# Reshaping a minibinder against the ATP synthase epsilon chain

The surface covered by our binder was a stretch of beta strands and bordering loops on the ATP synthase epsilon chain from Eubacteriales. It was largely nonpolar, with charged side chains around it.

The target sequence: MEDRIHLCVMTSAGVKYEKIVHYAGLPLEDGDAGILAGHAPLLAAVRDGPVKCEFGNMTEYVCVGNGVVDVLENSVTLLVRAAEAAQDIDLSRAEASERRARERIERKEATTDMLRAKASLQRALARKKTYRLSSEKTPG

The 68-residue starting minibinder: MDEKTKKEQREEFKEVIEEFRELLKNARSPKQKEILSEIFDEFVDAFEEGQDFPESFKKELAELRKQL

Folding the sequences together gives this model.
């Protein structure tokens, strides 16, 4: 048996990324976690951020929204609110979204608006980080 | 008075995750996808809040499974 992982990233719209990898870096609520074949079973909360996917000599990144990950028997399944391959990220759009979210937070509108503004900020920051990691090939 | 431990809650969530994996790959109609999307969002909310996943949601998932 090969020491590889089946990685599947799903949103409510279906499978957004599926690949056989030897390493998956996950943005867990508790901190980043690296998954290799043989990893113990894990069920954990995922925060907005980049998923790092290594296979062969290649590295790919997928920006995910918050959700859950299940690690079991060399399978890693993410159920997340959003998923976007790094190559599809529009940096200018992410920066504009970040600016709008920060402005809403600074205005301190109603509580409902504050929660939405903070969530939008986290999504924008995750998209920027994912873009940067993919284009610079440097530390996450 | 159903008492659930973190271990039992994790096992329940793992079962539901497998249901989602199959349903999301196999949903055929826009209506089925819309219903699945609503339950998906509620599932993620429940998990993040440390709450039980309601039996009504499990019944809805099982019903969708029968249609596929």
């Amino acid at each position: 048996m090969e020491d590889r992982i089946h990685l599947c990233v799903m949103t409510s719209a279906g499978v957004k990324y599926e690949k056989i990898v030897h390493y998956a870096g996950l943005p867990l609520e508790d901190g980043d976690a690296g998954i290799l074949a043989g990893h113990a079973p894990l069920l954990a909360a995922v925060r907005d951020g980049p998923v790092k996917c290594e296979f062969g000599n290649m590295t790919e990144y997928v920006c995910v929204g918050n959700g859950v990950v299940d690690v079991l028997e060399n399978s890693v399944t993410l159920l997340v609110r959003a998923a976007e391959a790094a190559q599809d990220i529009d940096l200018s759009r992410a920066e504009a979204s970040e600016r709008r979210a920060r402005e809403r937070i600074e205005r301190k509108e109603a509580t409902t608006d504050m929660l939405r503004a903070k969530a939008s900020l986290q999504r924008a920051l995750a998209r920027k980080k994912t873009y940067r990691l993919s284009s610079e090939k440097t530390p996450g | 008075m159903d008492e659930k431990t973190k271990k039992e809650q994790r096992e329940e969530f793992k079962e539901v995750i497998e249901e989602f994996r199959e349903l999301l790959k196999n949903a055929r109609s826009p209506k089925q996808k819309e219903i699945l999307s609503e339950i998906f969002d509620e599932f993620v909310d429940a998990f993040e809040e440390g709450q039980d996943f309601p039996e009504s949601f499990k019944k809805e998932l099982a019903e969708l499974r029968k249609q596929l």

The binder laid two helices over the target's Met10, Leu43, Val68 and Leu79, with its second helix offering acidic side chains to the target's Arg81. Every structure and effect here was computed, not measured. In each round, a script mutated the current lead, the best design up to that point.

## Round 1: F43H

Predicted affinity for the F43H variant fell sharply. The binder's Phe43, on the second helix, had rested against the target's Leu79. With histidine, no reliable pose emerged, perhaps because a smaller, polar ring suited that greasy spot poorly.

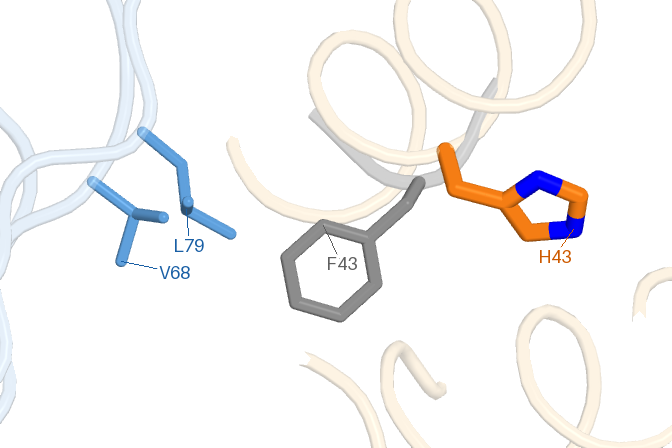
F43H beside target Val68 and Leu79, with the old side chain in gray, the new in orange and target residues in blue. Only one of the repeated predictions is pictured each time, with dashes for its possible hydrogen bonds; the text follows the consensus of the predictions, so the two can differ.

## Round 2: F40W, D41N and E48H

For this binder, F40W, D41N and E48H together were predicted to hinder binding. Trp40 reached the target's Met10 and hydrogen-bonded to its Val80 backbone, while His48 found backbone partners too. But positions 41 and 48 both surrendered salt bridges to target Arg81, which may have outweighed those gains.

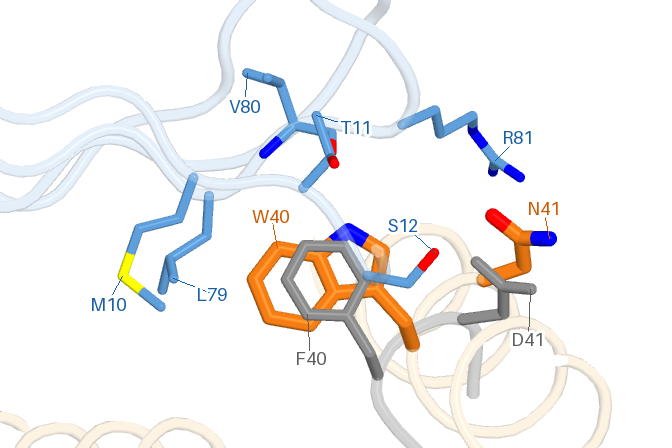
F40W and D41N with target Met10, Thr11, Ser12, Leu79, Val80 and Arg81.

## Round 3: R10G, D45Q and E48D

With R10G, D45Q and E48D, expected affinity was badly compromised. Glycine gave up the packing against target Leu43. Neutral Gln45 only grazed target Arg81, and Asp48, though still acidic, seemed too short to bridge to it. The blame could not be divided.

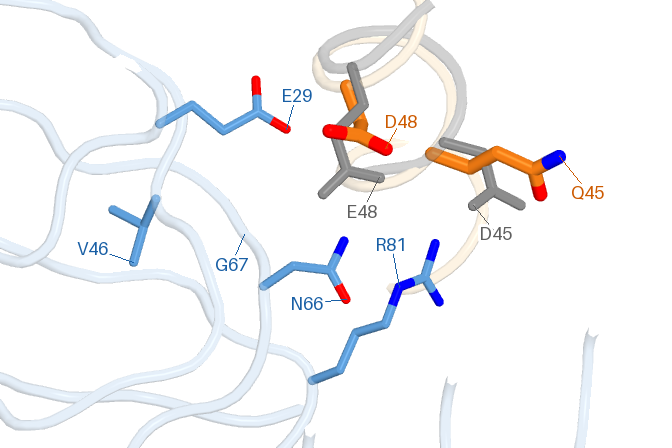
E48D and D45Q with target Glu29, Val46, Asn66, Gly67 and Arg81.

## Round 4: F20I

When F20I was introduced, predicted binding improved. On the first helix, both phenylalanine and isoleucine leaned on the target's Leu79. The compact isoleucine may have fitted more comfortably, though the contacts did not show why. This became the current lead.

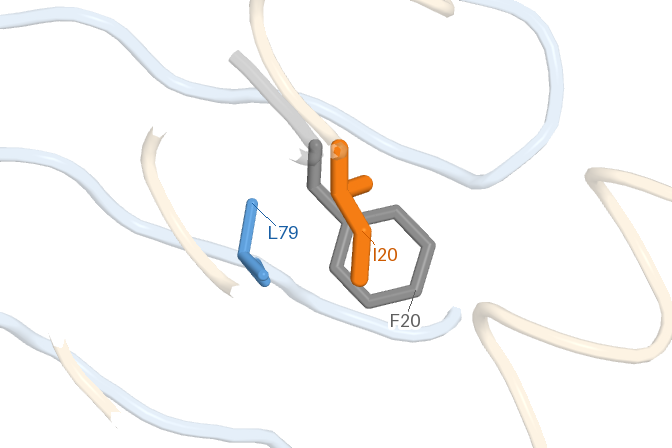
F20I beside target Leu79.

## Round 5: F40H

For F40H, the computed call was far worse. Like the phenylalanine, His40 lay against the target's Thr11, Ser12, Leu79 and Val80. The ring was more polar, but the contacts left the drop unexplained.

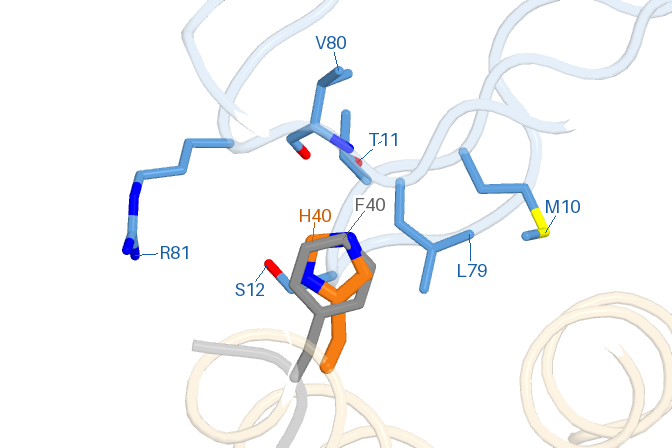
F40H with target Met10, Thr11, Ser12, Leu79, Val80 and Arg81.

## Round 6: E48K

Predicted affinity for the E48K variant dropped steeply. Lysine kept the hydrogen bond to target Asn66 and swapped the salt bridge with target Arg81 for one with Glu29. That was evidently a poor trade, suggesting that Arg81 was the partner that mattered.

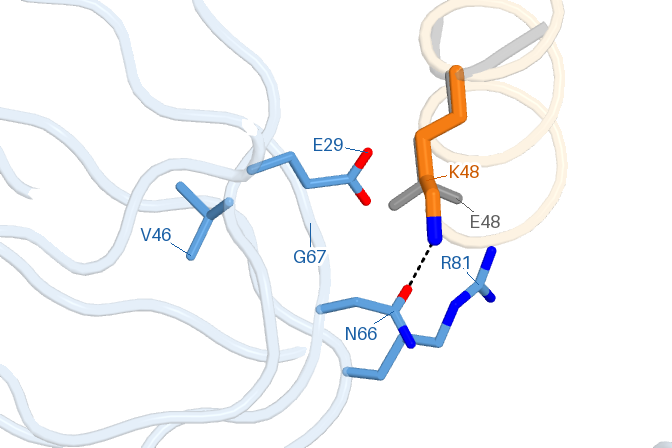
E48K with target Glu29, Val46, Asn66, Gly67 and Arg81.

## Round 7: K14L and F43L

Together, K14L and F43L were predicted to hinder binding severely, and the pose became uncertain. Lys14 had only brushed the target's Asp70, whereas Phe43 had sat on its Leu79. Losing that ring again was a plausible cause, though not an isolated one.

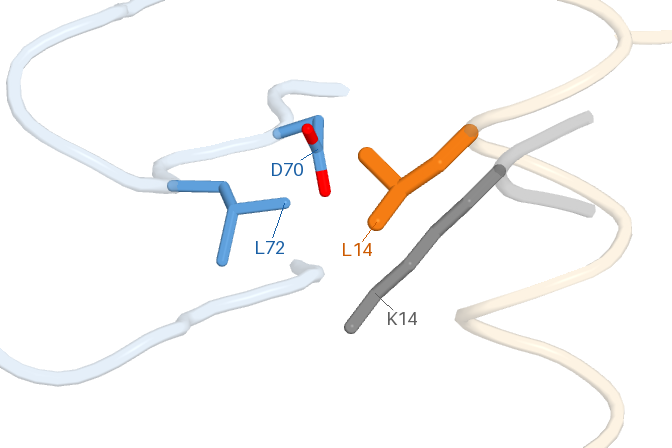
K14L near target Asp70 and Leu72.

## Round 8: F43Y

F43Y left modelled affinity heavily compromised. Tyrosine still met target Leu79 and also reached Val68, but the binder's first helix lost contacts with target Met10, Asp70 and Thr77. Position 43 appeared particular about both shape and polarity, with even an added hydroxyl unwelcome.

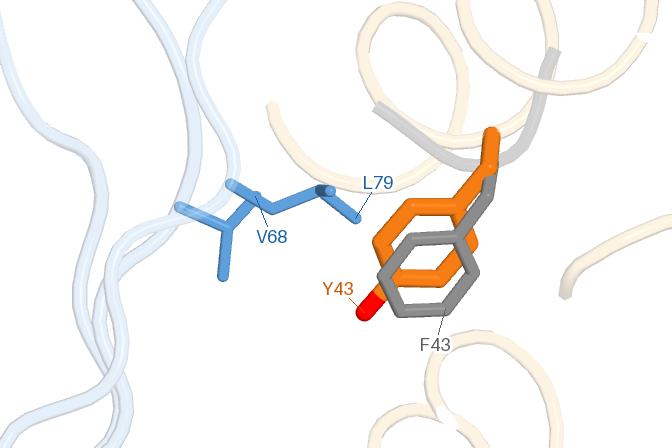
F43Y beside target Val68 and Leu79.

## Round 9: S37A

Once S37A was introduced, binding was expected to strengthen. The binder's Ser37 had hydrogen-bonded to Ser12 in a target loop, and alanine simply nestled against it. Alanine's preference for helices may have been worth more than that bond. The mutation joined the current lead.

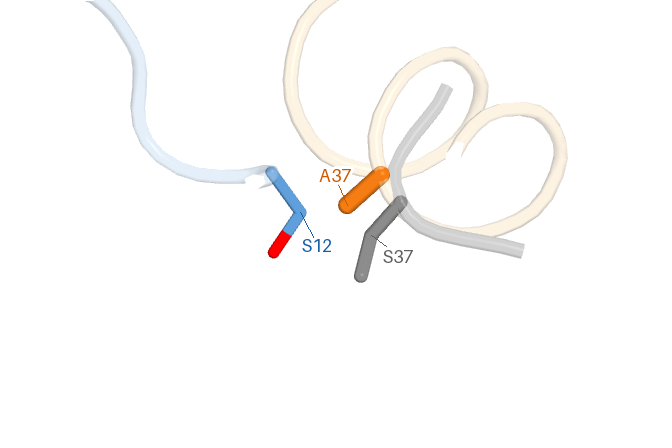
S37A beside target Ser12.

## Round 10: D41W

The prediction for D41W came back much worse. Tryptophan lay against the target's Ser12 and Arg81, but the salt bridge to Arg81 disappeared, as did the contact between binder Ala37 and Ser12. Bulk apparently could not stand in for the small acid.

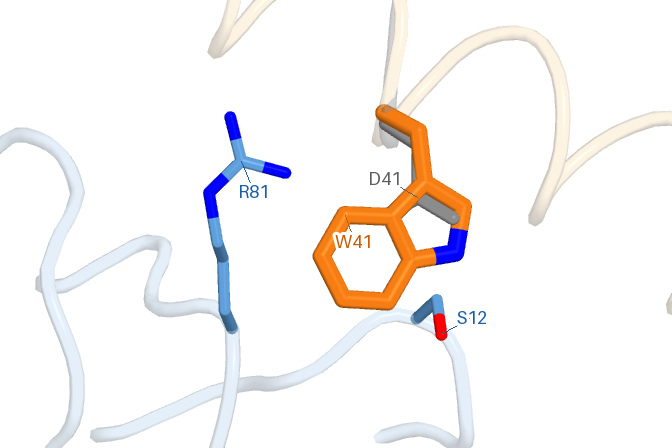
D41W with target Ser12 and Arg81.

## Round 11: K14R and I17V

Predicted affinity for the K14R and I17V variant went up. Position 14 left target Leu43 and, as arginine, formed a salt bridge with Asp70. One turn along, the smaller Val17 withdrew from target Val68 and Asp70 while holding Thr77 and Leu79, possibly making room for the arginine. Both were carried forward.

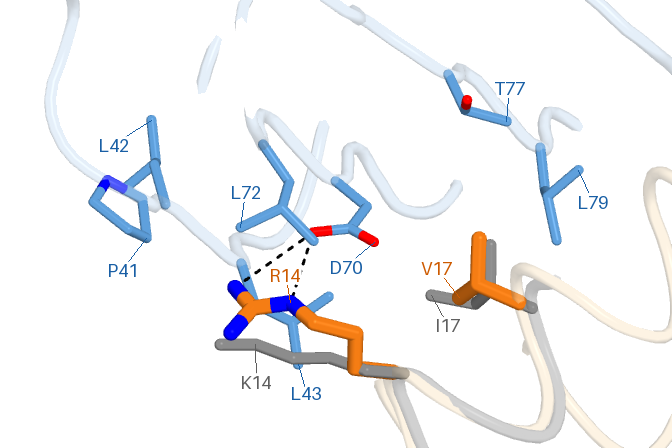
I17V and K14R with target Pro41, Leu42, Leu43, Asp70, Leu72, Thr77 and Leu79.

## Round 12: V17L and F47K

In the model, V17L with F47K greatly hindered binding. Leu17 extended back toward target Asp70. Phe47 had covered the target's Leu43, Ala44, Ala45 and Val68, and lysine let go of both alanines. A charge on that nonpolar patch was probably costly, although the leucine may have contributed.

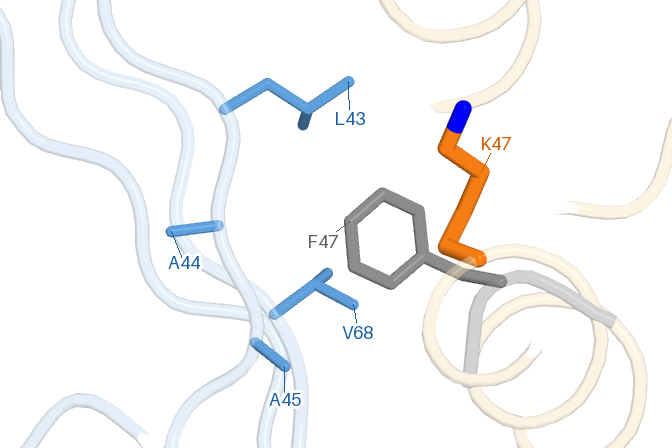
F47K with target Leu43, Ala44, Ala45 and Val68.

## Round 13: K25W, A37Y and V44T

With K25W, A37Y and V44T, predicted affinity was deeply compromised, and no dependable pose remained. Tryptophan removed the charge that had paired with target Glu18, tyrosine put bulk where alanine had met target Ser12, and threonine added polarity beside target Arg81. Any of them could have been responsible.

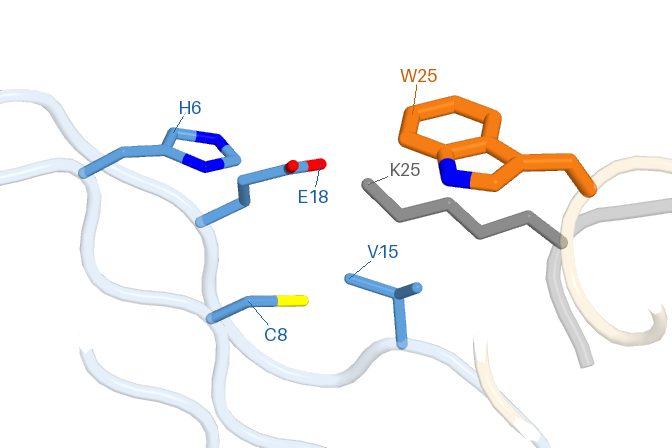
K25W, overlaid on the earlier design's pose, with target His6, Cys8, Val15 and Glu18.

## Round 14: R21H and E48M

When R21H and E48M went in, computed binding weakened greatly. His21 stayed against target Met10 but lost arginine's hydrogen bond to Thr77. Met48 lay along target Ala45, Asn66 and Gly67, with neither the glutamate's hydrogen bond nor its salt bridge. Packing seemed a poor replacement for polar pairing.

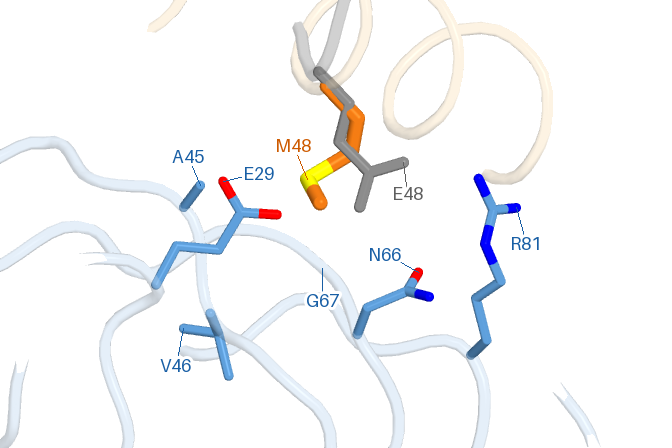
E48M with target Glu29, Ala45, Val46, Asn66, Gly67 and Arg81.

## Round 15: E22I, V44I and S56E

For E22I, V44I and S56E, the modelled verdict was better. Val44 had touched target Arg81, and the larger isoleucine also reached Gly67 and Val80, while neighbouring Phe43 picked up target Val68. Positions 22 and 56 had no lasting target contact, so fuller packing was the likeliest explanation, though unproven. All three entered the current lead.

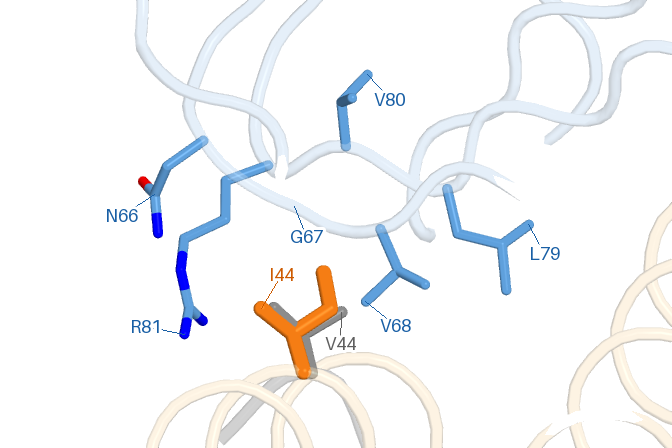
V44I with target Asn66, Gly67, Val68, Leu79, Val80 and Arg81.

## Round 16: F40H

Predicted affinity for F40H, on this newer lead, stayed about the same. Histidine again kept phenylalanine's partners, although binder Asp41 lost its salt bridge to target Arg81. The contrast with round 5 suggested that the cost depended on the surrounding design. Phe40 stayed.

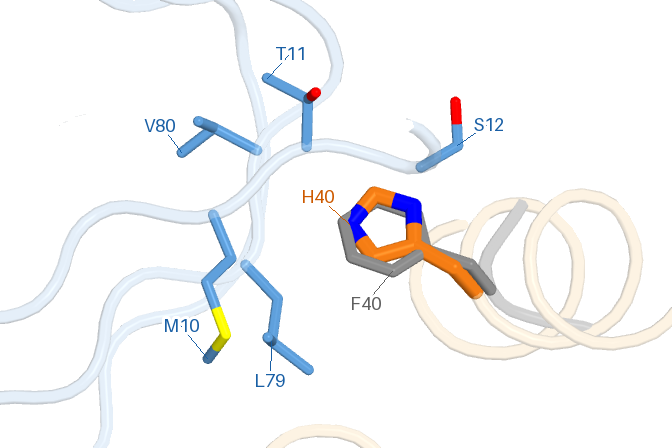
F40H with target Met10, Thr11, Ser12, Leu79 and Val80.

## Round 17: R10K

For this binder, R10K was roughly neutral for predicted binding. Arg10 had been skimming the target's Leu43, and lysine settled against it. Either long, positive side chain seemed acceptable at this edge, and the current lead kept arginine.

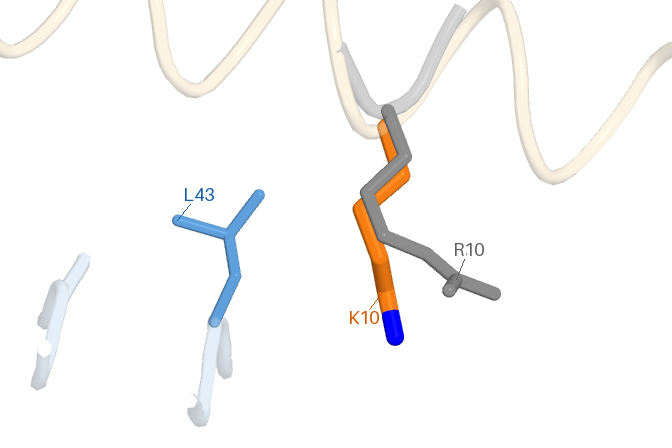
R10K beside target Leu43.

## Round 18: F40H and L61R

Under F40H and L61R, expected affinity was severely compromised. His40 held its usual partners and added a hydrogen bond to the target's Val80 backbone. Position 61, on the third helix, made no consistent target contact. Since F40H alone had been tolerated on this lead, suspicion fell on L61R or the pairing, perhaps through disturbed packing within the binder.

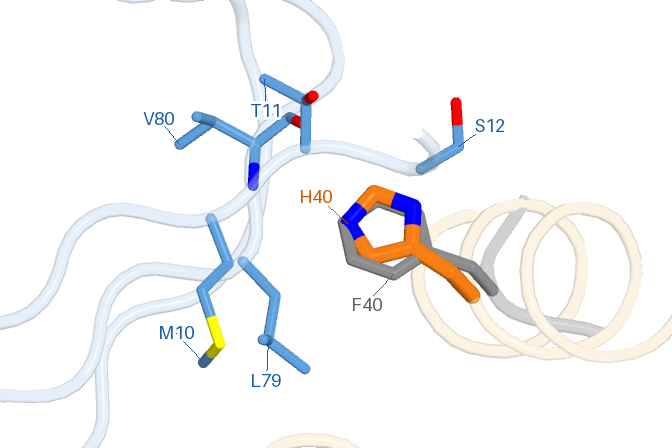
F40H among target Met10, Thr11, Ser12, Leu79 and Val80.

## What this target wants from a binder

The best design came from round 15 and carried K14R, I17V, F20I, E22I, S37A, V44I and S56E. Its interface was confidently modelled, and its predicted binding was far better than the start's.

The final sequence: MDEKTKKEQREEFREVVEEIRILLKNARSPKQKEILAEIFDEFIDAFEEGQDFPEEFKKELAELRKQL

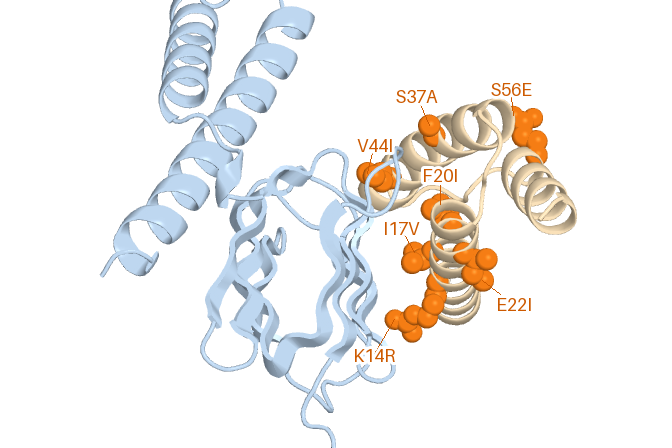
The final complex, with the target in pale blue, the binder in pale orange and the changed side chains as orange spheres.

The predictions favored a nonpolar centre, with binder Val17, Ile20, Phe40 and Phe43 gathered around target Leu79, Ile44 reaching Val80, and Phe47 covering the patch by Leu43. Phenylalanine was preferred at 43, and a small alanine at 37.

Around that centre, they favored matched charges: binder Asp41, Asp45 and Glu48 facing target Arg81, Arg14 facing Asp70, and Lys25 facing Glu18. Binder Arg21 and Leu24 completed the cover over target Met10.

They argued against replacing Phe43, shortening Glu48 or stripping acids from around target Arg81. Bulk at binder position 37 and positive charge at 47 or 61 also looked risky, though these were seen only alongside other mutations.